The target is bacterial peptide methionine sulfoxide reductase MsrA.

Target sequence: MNEVATLGGGCFWCLEAVFLDVEGVTAVESGYAGGHVDAPSYEAVCNGETGHAEVVNLTFDPAVIGYREILEIFFATHDPTQLNRQGNDVGTQYRSVIFTHSVEQACIATAMRDELAARRFYDAPIVTQIEPLAGNYWPAEAYHQNYFANHPAQGYCAFVIAPKVAKFRQRFAHRLKSRRA

Starting minibinder sequence: MDPEFKRRLIALVRRHVTDPELLAQFIAIVDFVDEHPEEVTEERYREHYRQMAEIVTAAVRNSTMAELDRAAELFMELVALQQRYAEENRRR

Folding the sequences together gives this model.
């Protein structure tokens, strides 16, 4: 039985590109979550007044990869110490956030955040929010889906996404779908 | 080009790129854009862009995510500068 994770950590194109190559992740959808505007457009979310975060909605097979392992990748592939921003992407839509689908997900997420903080893994406090999703998810427009693969020469893709993907692949080689090629 | 920006950019790449040919190539790009902005054509910009992408990829092994984020800021600024020059030179 597949499980779903909903995670925000900067521009959803970055997280999408990472998780599309993770073994056990069977679907990745970019979207919006946690705000007060129904069916928001990308433009409305970018204005920063909808309360939504950019997120990826991940469907995964827990027999192959568990929720904790999904979160390990999540925390390794963005900076969770930047309040309401990720790198040069400034705004509440780029916040580090975990939207939980169950009490078990909330427990695992909280425990992992606490472990990372206790180990002083980061140079600043972790600001990742952990909130129940409560059904408050909206898919993003079709042109956002699989964006990195479709636009690899675009500047943001070449200089922001590609290095992050390369670093992810270097660190998580054992988790890659492409490792079988 | 702002001399402090140029200094920071070169210092960052020198710290993270061990291949001396790639480092020399990057310095040559930066010097060209600094010294010959009127010669930054669309074709030159596209060639520099491809070379810059290769250099970023080579730097990944020796860089943390935070270092890559800082590098991206500087590289995107250099990209924007070249785009502006290429557009200005096209209008002439």
């Amino acid at each position: 039985m597949n499980e779903v994770a909903t995670l925000g950590g900067g521009c959803f194109w970055c997280l999408e590109a990472v998780f599309l190559d993770v073994e056990g992740v069977t679907a990745v959808e970019s979207g919006y979550a946690g705000g007060h505007v129904d069916a928001p457009s990308y433009e409305a979310v970018c204005n920063g007044e909808t309360g939504h975060a950019e997120v990826v909605n991940l469907t995964f097979d827990p027999a192959v990869i568990g929720y904790r392992e999904i979160l390990e990748i999540f925390f390794a592939t963005h900076d969770p110490t930047q309040l309401n921003r990720q790198g040069n992407d400034v705004g509440t839509q780029y916040r580090s956030v975990i939207f939980t689908h169950s009490v078990e997900q909330a427990c695992i997420a909280t425990a992992m955040r606490d472990e990372l903080a206790a180990r002083r893994f980061y140079d600043a406090p972790i600001v990742t929010q952990i909130e129940p999703l409560a059904g408050n998810y909206w898919p993003a427009e079709a042109y956002h889906q699989n964006y990195f693969a479709n636009h690899p020469a675009q500047g943001y893709c070449a200089f922001v996404i590609a290095p992050k993907v390369a670093k992810f692949r270097q660190r998580f080689a054992h988790r890659l779908k492409s490792r079988r090629a | 080009m702002d001399p402090e920006f140029k200094r920071r950019l070169i210092a960052l790449v020198r710290r993270h790129v061990t291949d001396p040919e790639l480092l020399a190539q990057f310095i040559a790009i930066v010097d060209f854009v600094d010294e010959h902005p009127e010669e930054v054509t669309e074709e030159r910009y596209r060639e520099h862009y491809r070379q810059m992408a290769e250099i970023v990829t080579a730097a990944v092994r020796n860089s943390t995510m935070a270092e890559l984020d800082r590098a991206a800021e500087l590289f995107m600024e250099l990209v924007a500068l070249q785009q502006r020059y290429a557009e200005e030179n096209r209008r002439r």

All structures and binding effects described here come from computational prediction, not from measurement.

## Step 1: Y45R, Y49Q and M76P

In the starting binder, the first reference, Y49 hydrogen-bonds to the target's A153 backbone and rests on A158 and F159. Binder M76 grazes target G155, Y156 and F159, while Y45 has no stable contact. With Y45R, Y49Q and M76P, the design is much less likely to bind, by the model. No reliable complex emerges. Losing the ring at 49 and putting proline into helix 4 could both contribute.

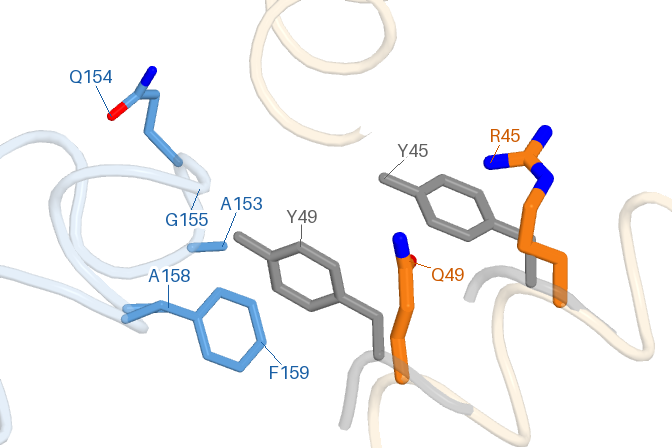
Y49Q and Y45R overlaid on the reference pose near target A153, A158 and F159, with old side chains gray, new ones orange and target residues blue. In every panel, a dashed line is a polar contact in that particular model; only those that persist from model to model count as bonds in the text.

## Step 2: M65Q and A72M

M65Q replaces a methionine lying against target T77, K164 and K167, and A72M enlarges a residue touching target V160. Predicted affinity is far lower, and the binder cannot be placed with confidence. Methionine at 72 may crowd a close approach between the helices, although the two effects are not separated.

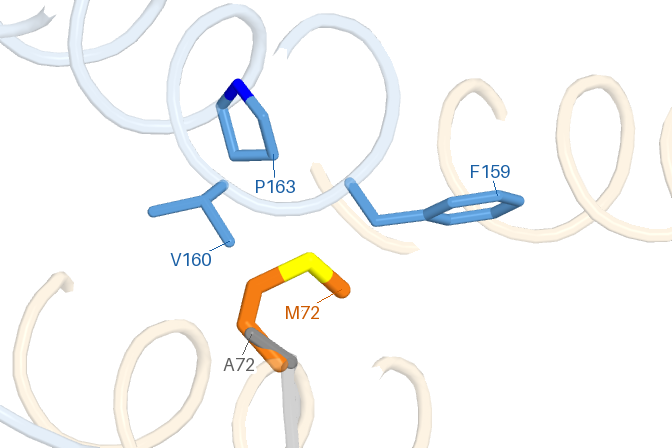
A72M beside target F159, V160 and P163.

## Step 3: Y49F and S63R

Y49F removes the hydroxyl that bonds to the target's A153 backbone. S63R alters a loop residue whose backbone bonds to target K167. The pair is expected to reduce affinity. The binding geometry becomes uncertain, perhaps because a ring alone cannot anchor position 49, or because arginine suits the loop poorly.

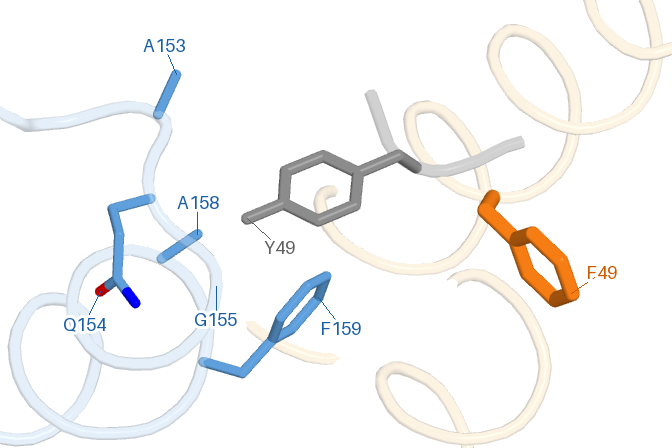
Y49F overlaid on the reference pose near target A153, A158 and F159.

## Step 4: V60E, D69Q and E73S

Binder V60 sits against target P163, A166 and K167, D69 forms a salt bridge with target K164, and E73 touches target N88. After V60E, D69Q and E73S, the modelled interaction gets much weaker. No dependable pose remains, plausibly because a charge enters a nonpolar contact just as the salt bridge is removed.

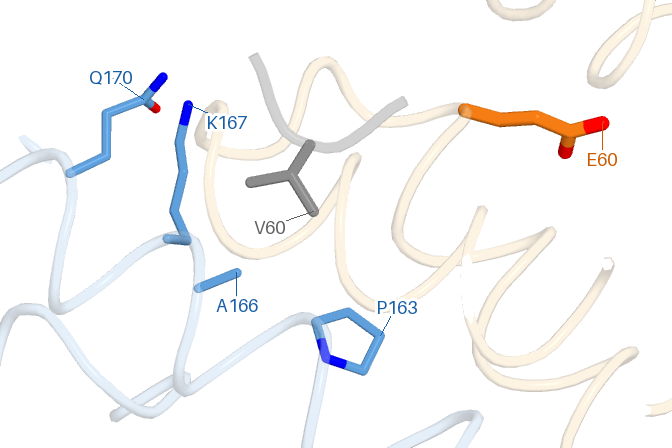
V60E overlaid on the reference pose near target P163, A166 and K167.

## Step 5: S63A and M65P

S63A trims the loop residue bonded to target K167, and M65P replaces the side chain meeting target T77, K164 and K167. By the model, binding is far less likely, with no well-defined complex. Proline may be the larger problem, since it has little reach and restricts the backbone near the start of helix 4.

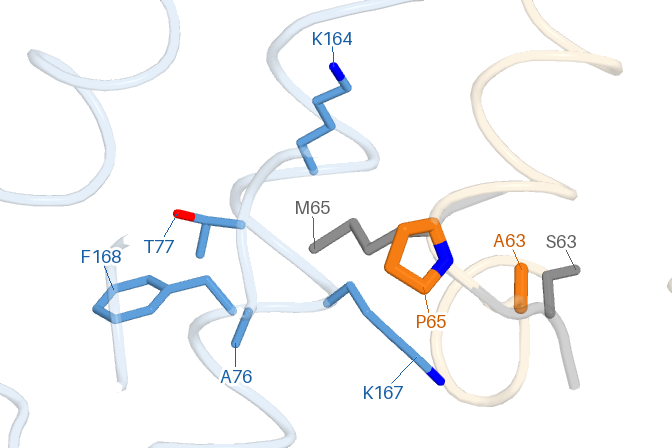
M65P and S63A overlaid on the reference pose near target T77, K164 and K167.

## Step 6: T57L, S63A and A72G

Binder T57 has no lasting contact, S63 bonds through its backbone to target K167, and A72 touches target V160. Together, T57L, S63A and A72G are expected to enhance affinity greatly, and this variant becomes the reference.

L57 reaches target A162, A63 keeps the backbone bond, and G72 only brushes target F159 and V160. Binder L68 gains target K167, while Y49 loses target A158 and V56 loses target F159. Added nonpolar contact at 57 and reduced bulk at 72 may let the helices seat better.

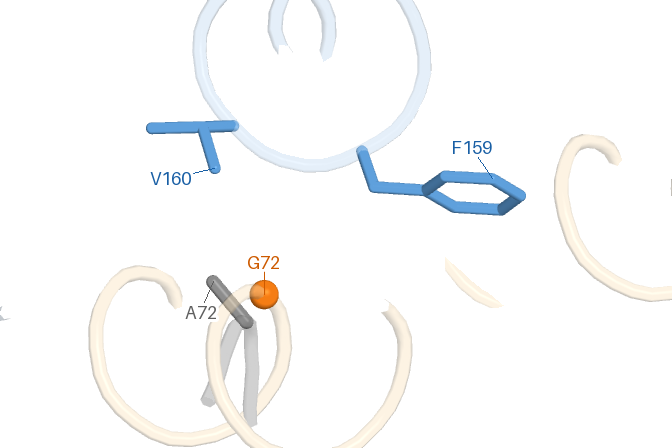
A72G beside target F159 and V160.

## Step 7: M52L, L57A and M65F

M52L alters a contact with target F159, L57A shortens the residue on target A162, and M65F puts a ring where methionine meets target T77, K164 and K167. Predicted affinity is lower. L52 retains its contact and F65 adds target A76 and F168, but A57 no longer reaches the target steadily. The loss at 57 may outweigh anything the ring adds.

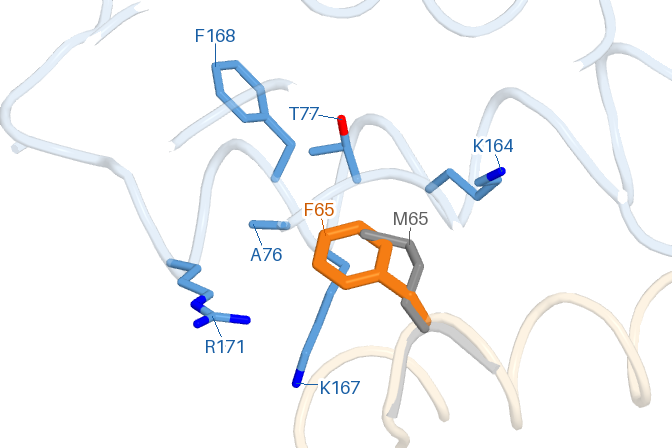
M65F among target A76, T77, K164, K167 and F168.

## Step 8: L57F, D69N and E73R

In the reference, L57 touches target A162, D69 pairs with target K164, and E73 bonds to the target's N88 backbone. The modelled interaction gets weaker with L57F, D69N and E73R. F57 shifts to target A166, N69 hydrogen-bonds to target Q86 and K164, and R73 touches target N88 without the bond. Neutral hydrogen bonds may substitute poorly for the salt bridge, despite contacts gained elsewhere.

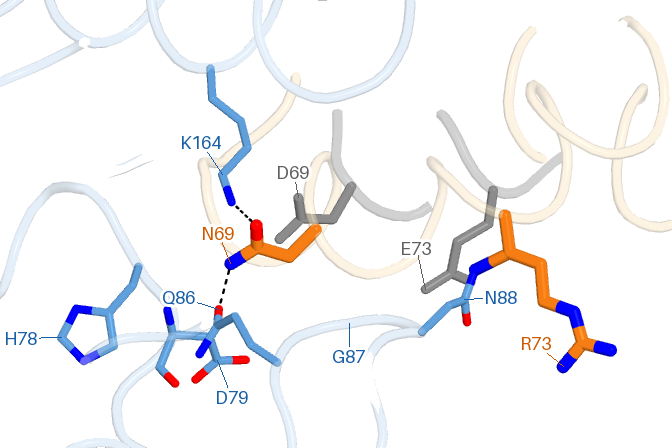
D69N and E73R near target Q86, N88 and K164.

## Step 9: D69T, E73N and M76Q

D69T and E73N remove the acids engaging target K164 and N88, and M76Q replaces a methionine lying on target G155, Y156 and F159. This variant is much less likely to bind, by the model, and its placement is unresolved. A likely explanation is the combined loss of charge pairing and nonpolar coverage along helix 4.

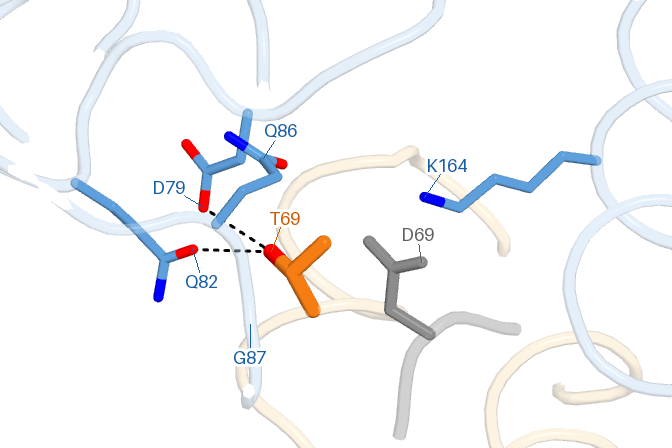
D69T near target Q86, G87 and K164.

## Step 10: M65W and L68D

M65W enlarges the residue against target T77, K164 and K167, while L68D puts an acid where leucine meets target P163 and K167. A large reduction in affinity is expected. The model finds no convincing arrangement. Burying aspartate against proline is probably costly, and tryptophan may add crowding.

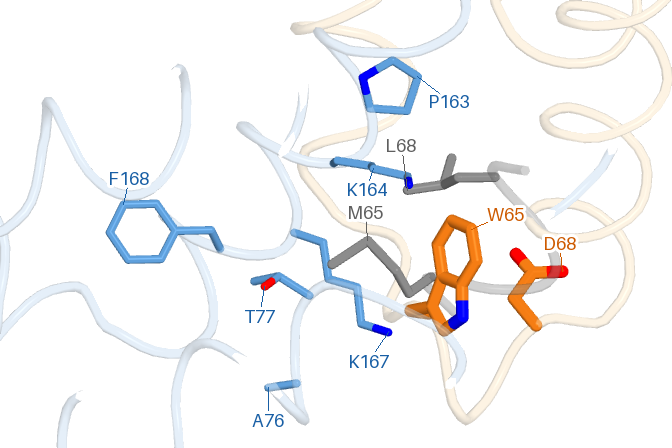
M65W and L68D near target T77, P163, K164 and K167.

## Step 11: R61P and L68I

Binder R61 only skims target K167 and Q170, whereas L68 rests on target P163 and K167. With R61P and L68I, predicted affinity is higher, and both changes pass into the new reference. Each position keeps its partners, while L57 gains target P163 and M65 gains target F168. A small adjustment in how the helices sit may be responsible, but neither change can be credited alone.

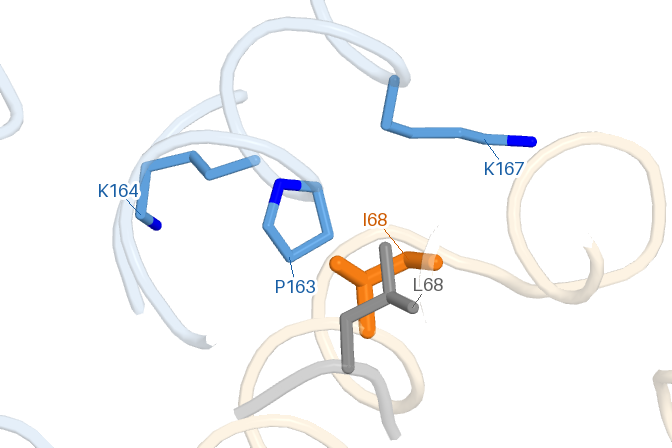
L68I beside target P163, K164 and K167.

## Step 12: Y49S, L57M and D69K

Binder Y49 now bonds to the backbone of target A153 and G155, L57 covers target A162 and P163, and D69 pairs with target K164. Y49S, L57M and D69K make the modelled interaction much weaker. S49 touches target F159 but loses both bonds, and K69 turns to target H78 and Q86. Since M57 preserves the leucine's contacts, the lost tyrosine and reversed charge are the likelier causes.

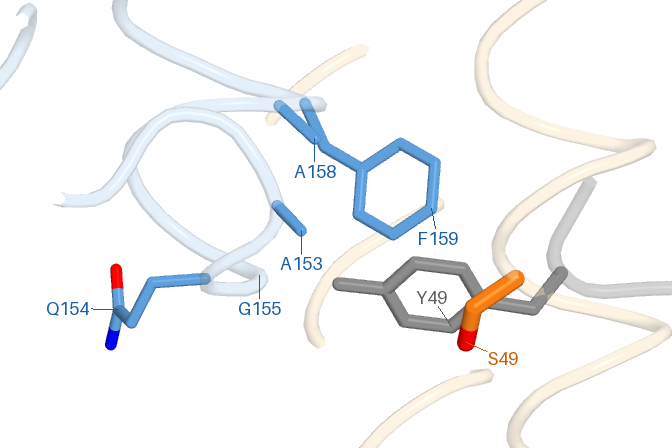
Y49S near target A153, G155 and F159.

## Step 13: Y49L, A53D and P61R

Y49L removes the tyrosine bonded to target A153 and G155, A53D adds charge against target F159, and P61R restores arginine where proline skims target K167 and Q170. Predicted affinity is much lower. L49 keeps only target F159, D53 has no stable partner, and binder L57 loses target A162 and P163. R61 gains a backbone bond to target K167, apparently too little to offset the disruption along helix 3.

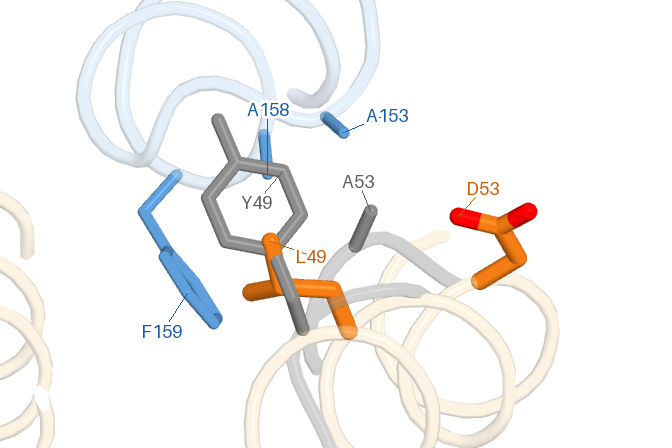
Y49L and A53D near target A153, A158 and F159, with the reference binder overlaid on the new pose.

## Step 14: L57M, M65Q and F75M

Binder L57 lies on target A162 and P163, M65 on target T77, K164, K167 and F168, and F75 on target F159. The modelled interaction gets stronger with L57M, M65Q and F75M, giving a new reference.

M57 extends to target A166, and M75 stays on target F159. Q65 hydrogen-bonds to target R171 and to the backbone of target K164 and F168. These polar partners plausibly reward an amide, though the gain belongs to the changes jointly. Glutamine's acceptance here also points to A72M as the likelier problem in step 2.

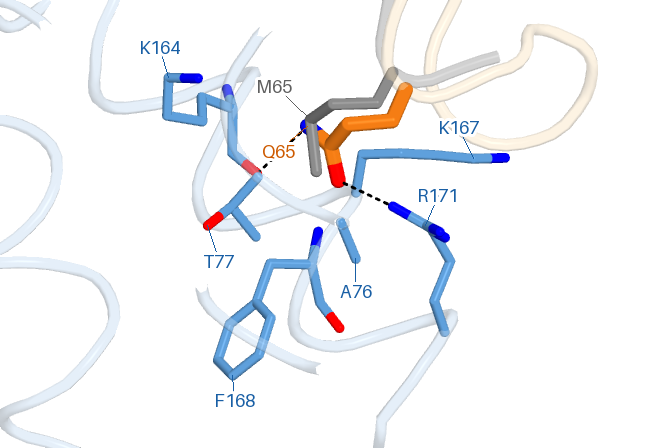
M65Q among target K164, K167, F168 and R171.

## Step 15: I68L and E77Q

I68L returns leucine to the site against target P163 and K167, and E77Q neutralizes a binder residue that grazes target N88. These changes are expected to reduce affinity sharply. L68 loses target P163, Q77 has no steady contact, and binder Q65 loses its bonds to target K164 and R171. Isoleucine's shape may help position Q65, although an effect of the lost charge cannot be excluded.

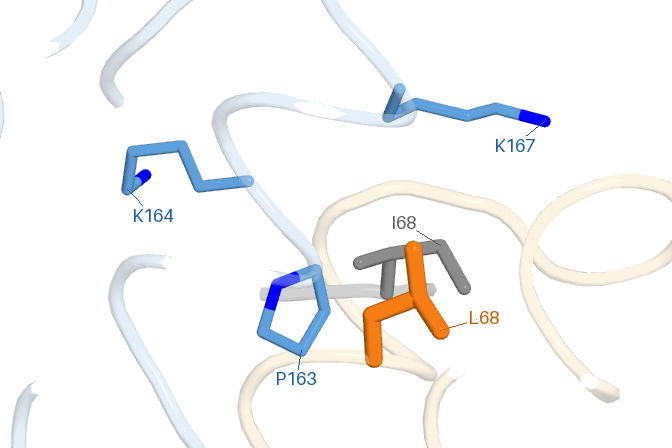
I68L beside target P163, K164 and K167.

## Step 16: A53W and T64Q

A53W enlarges a residue on target F159, and T64Q alters a loop residue in marginal contact with target K167. By the model, the variant is less likely to bind. W53 touches target A158 and F159 and bonds to the A158 backbone, Q64 remains peripheral, and binder M57 loses target A166. The contacts do not clearly explain the decline.

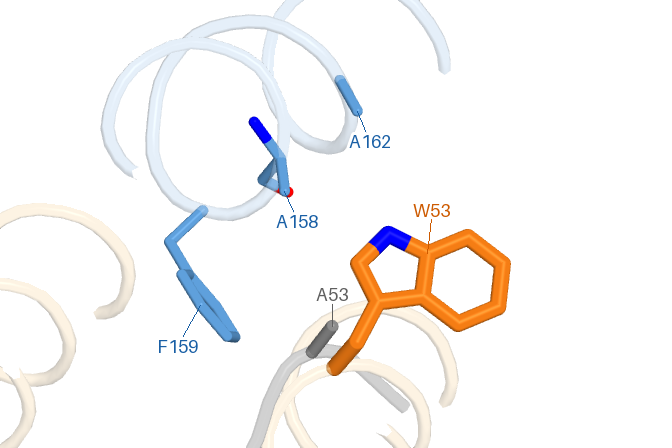
A53W beside target A158, F159 and A162.

## Step 17: Y49E, A53K and M57R

Y49E, A53K and M57R place charges along helix 3. The old residues at 49 and 53 share target F159, and M57 spans target A162, P163 and A166. Predicted affinity is far lower, and no trustworthy pose is found. Charged groups probably cannot recover the cost of shedding water on this largely nonpolar surface.

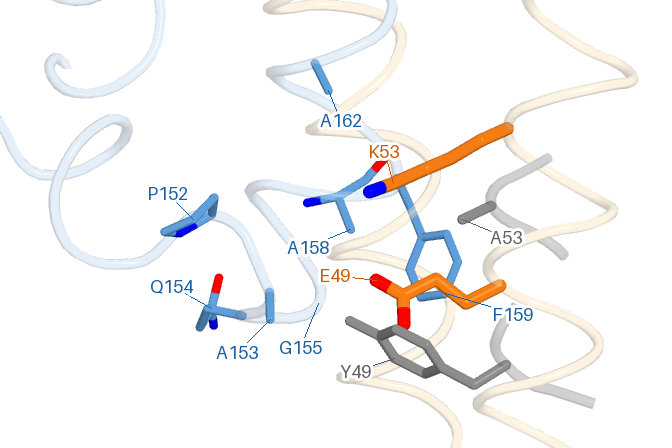
Y49E and A53K overlaid on the reference pose near target A153, A158, F159 and A162.

## The final design and the target's preferences

The step 14 variant is the best overall, with predicted affinity far higher than the start. It carries T57M, R61P, S63A, M65Q, L68I, A72G and F75M.

Final sequence: MDPEFKRRLIALVRRHVTDPELLAQFIAIVDFVDEHPEEVTEERYREHYRQMAEIVMAAVPNATQAEIDRAGELMMELVALQQRYAEENRRR

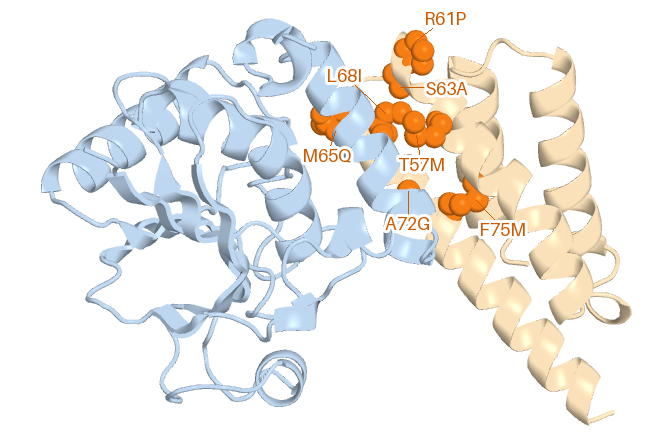
The final complex, with the target pale blue, the binder pale orange and side chains differing from the start as orange spheres.

The predictions favor a nonpolar face, formed by binder helices 3 and 4, around target F159 and P163. Binder Y49, M52, A53, M75, M76 and V79 surround the phenylalanine, while V56, M57, V60 and I68 cover the proline. The preferred side chains are tyrosine at 49, which also bonds to the target backbone, methionine or leucine at 57, isoleucine at 68, and small residues at 53 and 72.

Around this face, the predictions favor polar groups with specific partners: aspartate at 69 for target K164, glutamine at 65 for target R171 and the nearby backbone, and glutamate at 73 beside target N88. The binder backbone at 60 and 63 holds target K167.

They disfavor charges at binder positions 49, 53, 57, 60 and 68, loss of the acid at 69, bulk at 53 or 72, and proline at 65 or 76. Because every step combines changes, these preferences for individual positions remain inferences.